Client: The target is a FAS1 domain-containing protein, possibly just one domain of it: MPGIRTAKFAALLAGGVLALTLGACGDTVSSGRTGSPSTAEPTVPTAASAPEQPFGPACPAEAGRGGAGSDPVVTAASHIPQLSILVAAIGTAGLANTLDSAQAVTLFAPTDDAFAKLSEPELAALLADRDELARVVAYHVVPRRVAPTALAGAHPTLQGGDLVVTGAVDDFTVNGGAQVVCGDIGTANATVYLVDTLLVPPAR

The starting binder is a nanobody: QVQLQESGGGLVQPGGSLRLSCAASGDISGILLMGWYRQSPGKQRELVATIFSSGVTYHVYSVKGRFTISRENAKNAWYLQMNSLKPEDTGVYYCHANRLSGPQSWGQGTQVTVSS

A model of the two together, with the target as the first chain:
Amino acid sequence: MPGIRTAKFAALLAGGVLALTLGACGDTVSSGRTGSPSTAEPTVPTAASAPEQPFGPACPAEAGRGGAGSDPVVTAASHIPQLSILVAAIGTAGLANTLDSAQAVTLFAPTDDAFAKLSEPELAALLADRDELARVVAYHVVPRRVAPTALAGAHPTLQGGDLVVTGAVDDFTVNGGAQVVCGDIGTANATVYLVDTLLVPPAR
Amino acid sequence: QVQLQESGGGLVQPGGSLRLSCAASGDISGILLMGWYRQSPGKQRELVATIFSSGVTYHVYSVKGRFTISRENAKNAWYLQMNSLKPEDTGVYYCHANRLSGPQSWGQGTQVTVSS
């Protein structure tokens, strides 16, 4: 049987088509590869902050005012009377300049009502121990901005321990016990979440 | 309820000094801290200095070394000694008291004006 004559092997065709798929001169398209993509720099999307409003049942009037957004975090907090104990505690711990100079932080700010859950001897003991006070304050600070859409989860703090946030949208709990009562307060270098309970760092 | 009354404001030239006083009356038990706040023209009210019931003090950076908060328990009074006053220190100064529970207390304010 002369099946061999089907050995017209399309092999004869092989040479012209493949090599010259250079005519695929898609190469022409390839040779259009002039210039490297110069935009390797990620464009940080401008945060759409215009309709941004703090959320929660206990937002202070000062948090919704335009002035807070132009001050660094501790300076902005000094305009909020409900944070008077926290601001004094940050200052006593020697952390005010550090936090105001930070590039980006998230502050979980215990309100004066949060401090009121401590007994007077407990609060006095904390304020008398500058090293422990600094450790406690640092536990309230995450060294990056955390938007509400990314707030749930574990967040390493300046103290080194994690904060664990549960919830979604406008209802968040920190470490299973501290409620966010006002969130997404914007400052020049920080996002602030007011909490109703002082956050206690893990035991040493 | 606590009532707070400020005194000692006035007009002073740059580099001058003033001493603000805050007198507390009413139910003064349980006051945890007292602060001085100021409101400059066109700005929000801001903390200036605090003193805790323990005696621990805090002064904001812009006044540290120039202003001194102190207390006199026998008179239920707190003071802000203001030295080396600058035009930027011009504003209404409010005495503030905070306790572990209940509402915060504010004075009505005393005007401090620093100008030539």

How does it sit?

Consultant: No lab measurement is involved here: the structures are predicted, and each mutation's effect is judged by computation. Numbering runs sequentially along each chain, without an antibody scheme.

The nanobody meets a largely helical surface. Its CDR1 residues Leu32 and Leu33 rest against target Ile85, while Thr50, Phe52 and Tyr58 of CDR2 gather around target Ala88. In CDR3, Asn98 and Gln104 hydrogen-bond to target Asp112, and Leu100 lies against target Ala116 and Glu120. The framework takes part too, with Arg45 and Leu47 making backbone hydrogen bonds to target His79 and Ser78, and Trp106 touching target Pro81.

Client: What does p.Leu32Ile do in CDR1?

Consultant: It is favored by the calculation and is carried forward. Leu32 touches target Ile85 and Leu123, whereas Ile32 lies against Glu120. Nearby, binder Leu33 gains target Ser84 and binder Phe52 gains target Ile85, although binder Gln44 and Thr50 lose contacts. Isoleucine is similarly hydrophobic but branches closer to the backbone, which may let its neighbors settle more closely against the target.

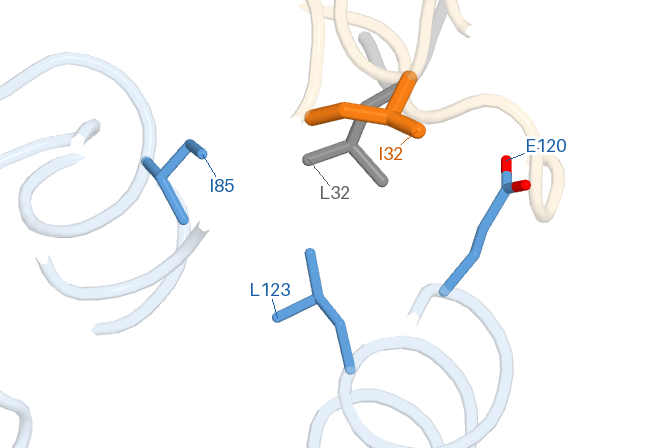
The p.Leu32Ile site, with the old side chain in gray, the new one in orange, and target Ile85, Glu120 and Leu123 in blue. Throughout, dashed lines are the polar contacts of just the one model drawn; the description keeps to bonds found in a majority of the models.

Client: And p.Gln104Lys, in CDR3?

Consultant: The calculation favors it, so it joins the best design so far. Gln104 hydrogen-bonds to target Asp112 and the backbone of Pro81. Lysine gives up those bonds and lies against Asp112 alone. A positive charge beside that acidic side chain plausibly outweighs the loss.

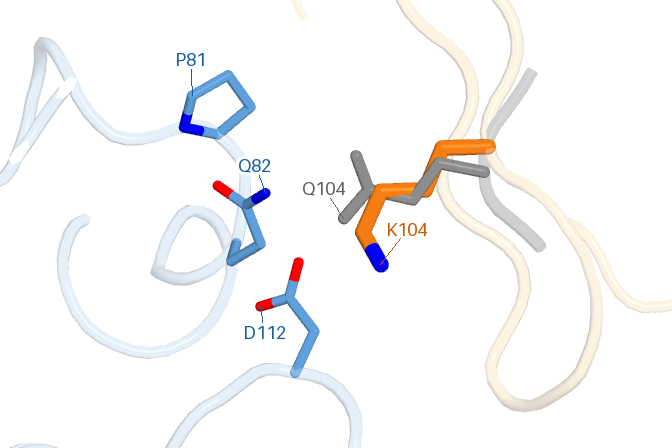
The p.Gln104Lys site with target Pro81, Gln82 and Asp112.

Client: How does p.Leu100Ala fare in the same loop?

Consultant: It is strongly disfavored, and leucine stays. Leu100 rests against target Ala116 and Glu120. With alanine, the prediction cannot place the binder reliably, so the new contacts are unknown. The leucine's nonpolar bulk seems to help seat CDR3.

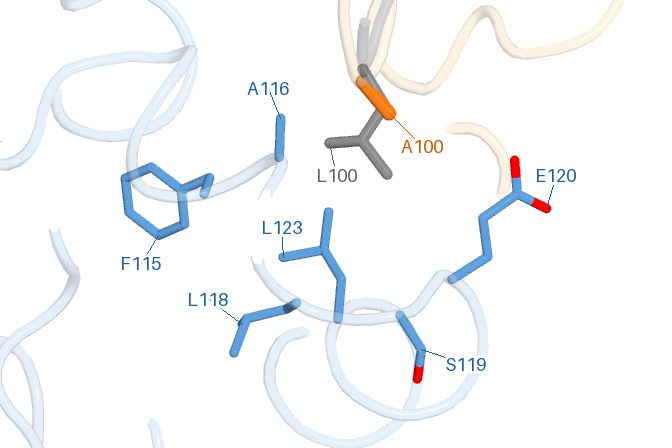
The p.Leu100Ala site with target Phe115, Ala116, Glu120 and Leu123.

Client: What about p.Gly30Leu, in CDR1?

Consultant: The calculation disfavors this one, and it is dropped. Gly30 only grazes target Glu120, and leucine finds no consistent partner. It adds a hydrophobic group with nothing evident to cover, and may restrict a loop shape that glycine allows.

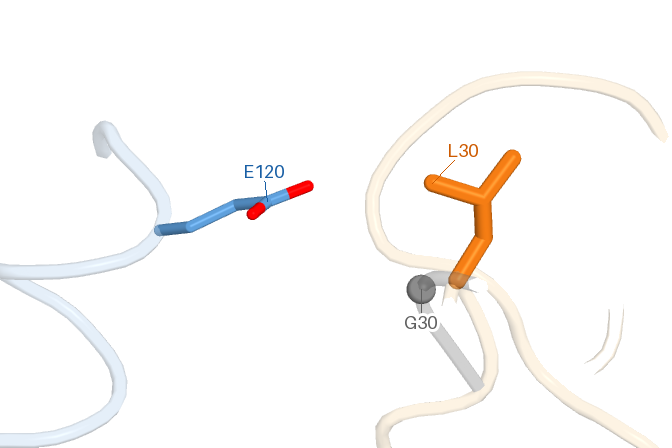
The p.Gly30Leu site near target Glu120, with the old binder laid onto the new pose.

Client: What happens with p.Phe52Gly, in CDR2?

Consultant: That is heavily disfavored, so phenylalanine remains. Its ring spans target Ile85, Ala88 and Leu127, and glycine keeps no lasting hold on any of them. Binder Tyr58 also trades target Ala88 for Ala96. Removing the ring probably leaves a hydrophobic patch uncovered.

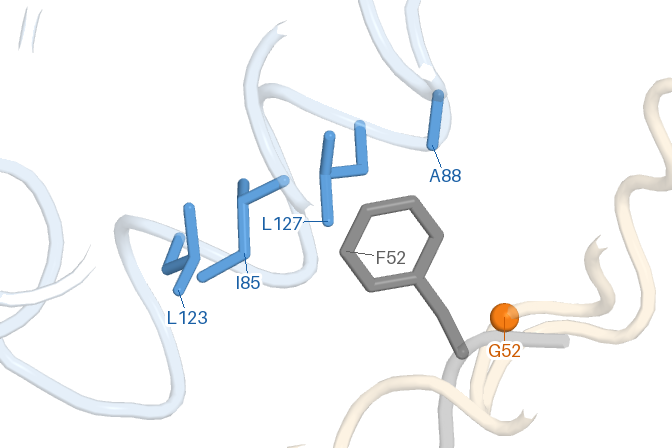
The p.Phe52Gly site with target Ile85, Ala88, Leu123 and Leu127.

Client: What comes of p.Gly30Tyr + p.Ile32Val?

Consultant: The pair is disfavored by the calculation, and neither is kept. Tyr30 makes no persistent contact in place of glycine's faint one with target Glu120, while Val32 touches Glu120 just as isoleucine does. The result fits the earlier cost of bulk at position 30, but this round cannot separate the two mutations.

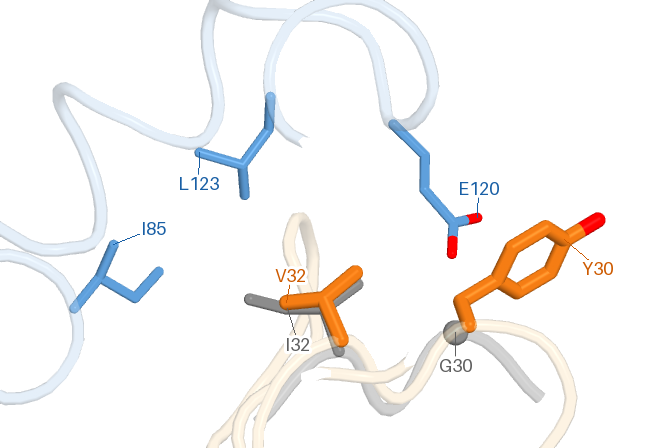
The p.Gly30Tyr + p.Ile32Val sites with target Ile85, Glu120 and Leu123.

Client: And p.Ser101Arg, in CDR3?

Consultant: Arginine is favored and enters the best design so far. Ser101 has no regular partner on the target. Arg101 lies against target Ala116 and hydrogen-bonds to the backbone of Ala116 and Leu118, where a helix gives way to a loop. Backbone carbonyls tend to be exposed at such places, and arginine's long reach and hydrogen-bond donors probably suit them.

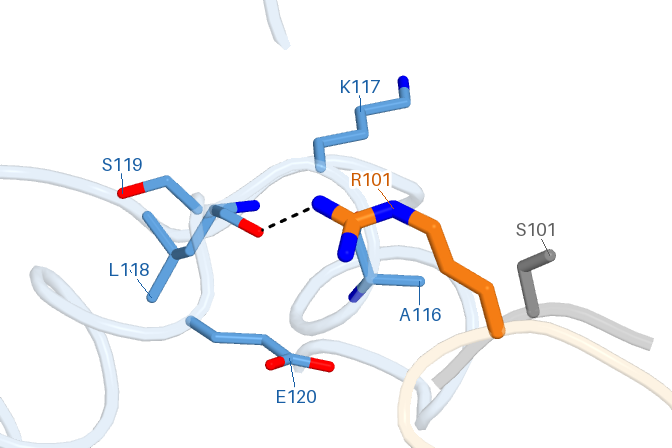
The p.Ser101Arg site with target Ala116, Lys117, Leu118 and Glu120.

Client: What is the effect of p.Thr50His, in CDR2?

Consultant: It comes out disfavored, and threonine is retained. Thr50 is touching target Ala88 again in the best design so far. Histidine keeps that contact and adds Ser84, but binder Leu47 loses target Val87. The larger ring may crowd the helix and disturb the neighboring framework contact.

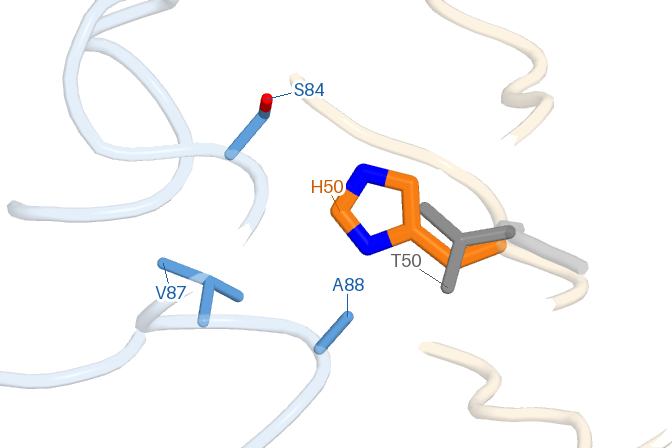
The p.Thr50His site with target Ser84, Val87 and Ala88.

Client: How about p.Tyr58Asn, also in CDR2?

Consultant: The calculation favors asparagine, which is carried forward. By this stage Tyr58 touches only target Gly91, while Asn58 meets both Ala88 and Gly91. Those small residues leave the helix backbone accessible, and a short polar side chain may fit there more closely than a large ring.

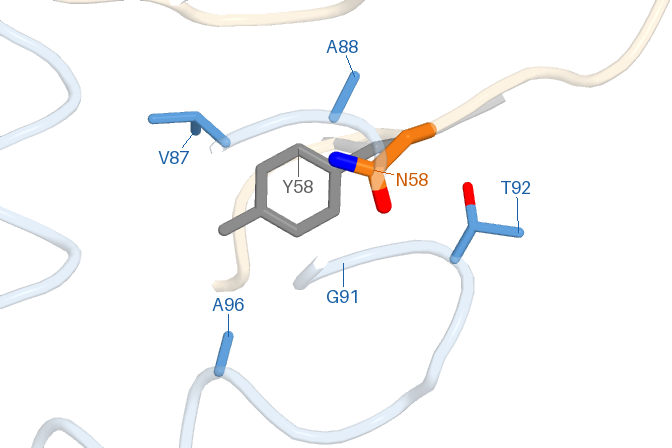
The p.Tyr58Asn site with target Val87, Ala88, Gly91 and Thr92.

Client: What does p.Asn58Phe + p.Asn98Leu give, across CDR2 and CDR3?

Consultant: The combination is strongly disfavored and is discarded. Phe58 keeps target Ala88 and Gly91 and adds Val87. Leu98 still touches target Ile85 but cannot make asparagine's hydrogen bonds to Ser84 and Asp112. Binder Tyr37 gains a bond to Ser84, yet Arg45 loses its backbone bond to target His79, and binder Thr50 and Trp106 lose contacts too. Leaving polar partners unsatisfied is a plausible cost, though neither mutation can be blamed alone.

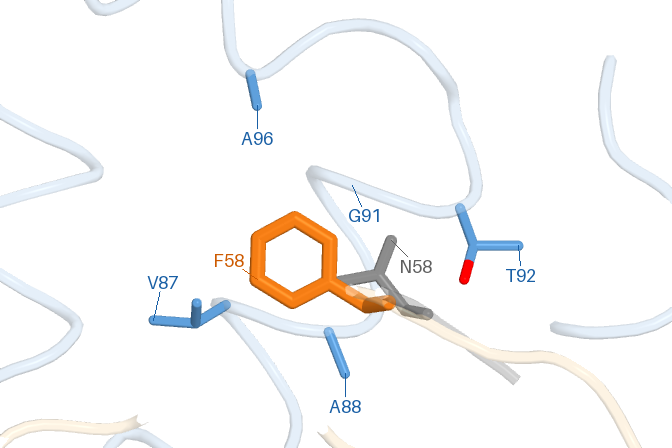
The p.Asn58Phe site with target Val87, Ala88, Gly91 and Thr92.

Client: What does p.Leu100Ala do on the current design?

Consultant: It is disfavored here as well, though less severely, and leucine stays. Leu100 now lies against target Phe115 and Ala116, whereas alanine only brushes Ala116. Both rounds suggest that this position needs more hydrophobic reach than a methyl group offers.

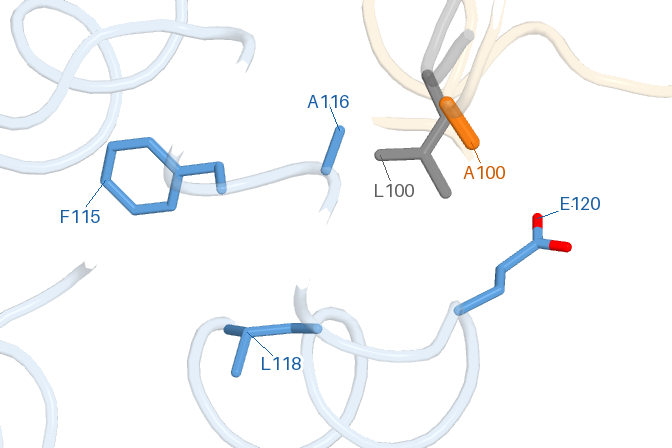
The p.Leu100Ala site with target Phe115, Ala116, Leu118 and Glu120.

Client: And p.Ile32Tyr, in CDR1?

Consultant: The calculation is essentially indifferent, so isoleucine remains. Ile32 now touches target Ile85, and tyrosine reaches Leu123 and Leu127 instead. One hydrophobic contact area seems to substitute for another, suggesting there is some room at this position.

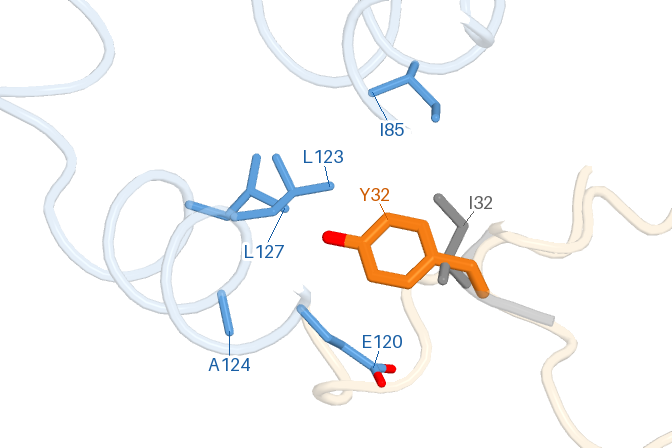
The p.Ile32Tyr site with target Ile85, Leu123 and Leu127.

Client: How does p.Phe52Met turn out?

Consultant: Methionine is heavily disfavored and is not adopted. It touches target Ala88 and Leu127 just as phenylalanine does, so the contacts do not explain the drop. Taken with the glycine result, it suggests that a flat, rigid ring fills this space particularly well.

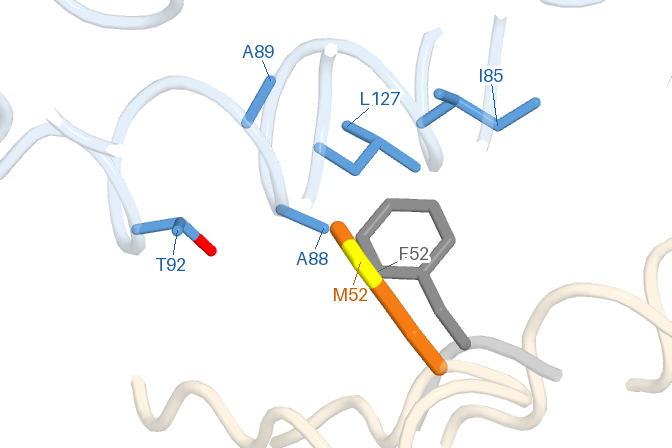
The p.Phe52Met site with target Ile85, Ala88 and Leu127.

Client: What about p.Asn58Val?

Consultant: The calculation strongly disfavors it, and asparagine stays. Valine keeps target Gly91 but exchanges Ala88 for Thr92. Since asparagine outperforms both tyrosine and valine, small size alone seems insufficient. Its shape and its amide, which can hydrogen-bond where valine's side chain cannot, probably matter too.

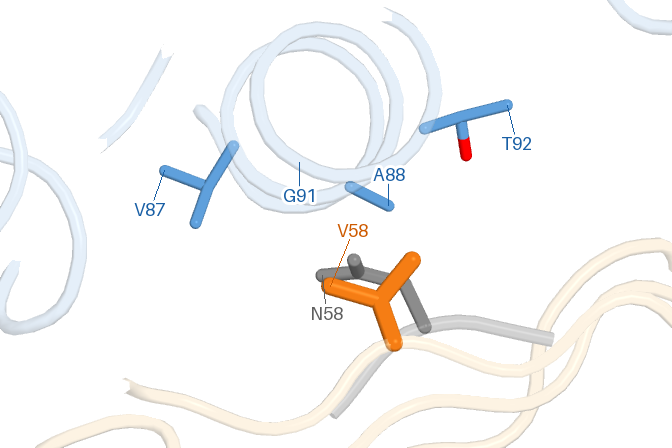
The p.Asn58Val site with target Val87, Ala88, Gly91 and Thr92.

Client: What follows from p.Ser53Asn + p.Val56Ile, both in CDR2?

Consultant: Together they are favored, and both are kept. Neither serine nor asparagine at position 53 engages the target consistently, and Ile56 touches target Thr92 as valine does. In the resulting design, binder Asn58 hydrogen-bonds to Thr92 and to the backbone of Ala88 and Thr92. The loop may sit more snugly, but neither mutation can be credited separately.

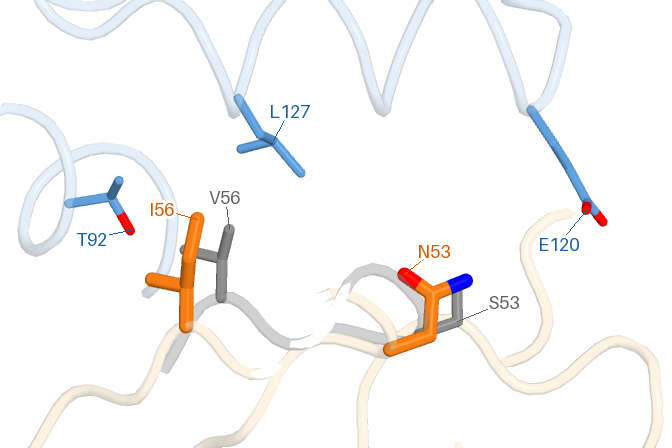
The p.Ser53Asn + p.Val56Ile sites with target Thr92, Glu120 and Leu127.

Client: And p.Leu33Phe, in CDR1?

Consultant: It is strongly disfavored by the calculation, so leucine is retained. Leu33 meets target Ser84, Ile85 and Ala88, and phenylalanine loses Ala88. Binder Ile32 gains target Glu120, but Asn58 loses its hydrogen bonds to Ala88 and Thr92. The ring may be too bulky here, pushing CDR2 out of position.

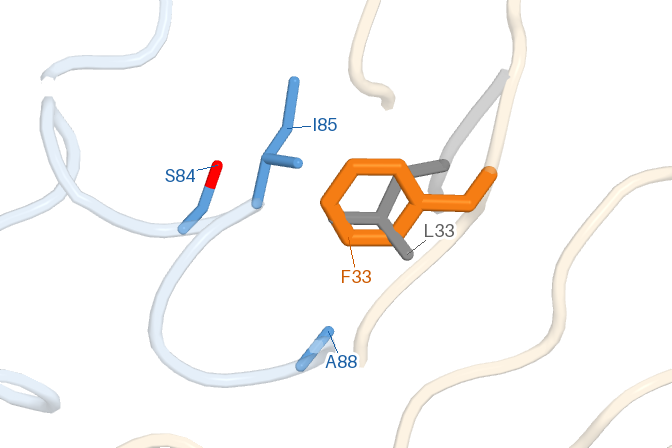
The p.Leu33Phe site with target Ser84, Ile85 and Ala88.

Client: Which design is best overall?

Consultant: The one carrying p.Leu32Ile + p.Ser53Asn + p.Val56Ile + p.Tyr58Asn + p.Ser101Arg + p.Gln104Lys. The calculation strongly favors it over the start and models its interface with confidence, though whether it really binds is unknown.

Its sequence is: QVQLQESGGGLVQPGGSLRLSCAASGDISGIILMGWYRQSPGKQRELVATIFNSGITNHVYSVKGRFTISRENAKNAWYLQMNSLKPEDTGVYYCHANRLRGPKSWGQGTQVTVSS

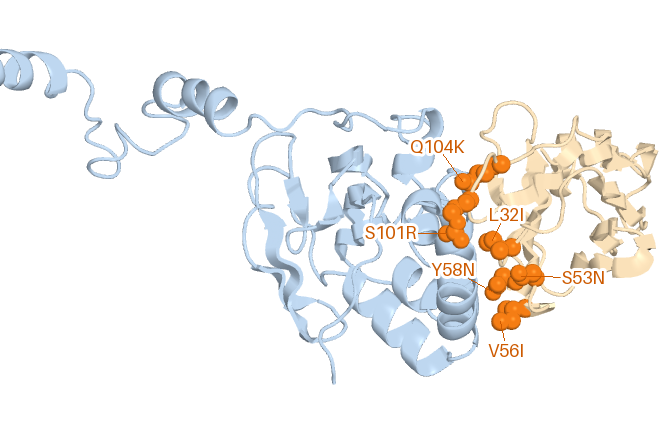
The whole final complex, with the target in pale blue, the binder in pale orange, and side chains that differ from the start as orange spheres.

Client: So what does this target want from a binder?

Consultant: The predictions favor well-fitted hydrophobic side chains with polar groups placed around them. On the binder, that means Phe52 over target Ala88 and Leu127, Leu33 against Ser84, Ile85 and Ala88, and Leu100 against Phe115, Ala116 and Leu123. Position 32 accepts isoleucine or tyrosine.

Among the polar residues, they favor binder Asn58 along the target helix from Ala88 to Thr92, Arg101 at the backbone of Ala116 and Leu118, and Lys104, which forms a salt bridge with Asp112 in the final model. Binder Asn98 bonds to target Ser84 and Asp112, and the framework holds Ser78, His79 and Pro81. These look worth preserving, though their roles are not tested in isolation.

The predictions argue against shrinking Leu100, replacing the ring of Phe52 with glycine or methionine, putting valine or tyrosine at position 58, and adding bulk at positions 30, 33 or 50.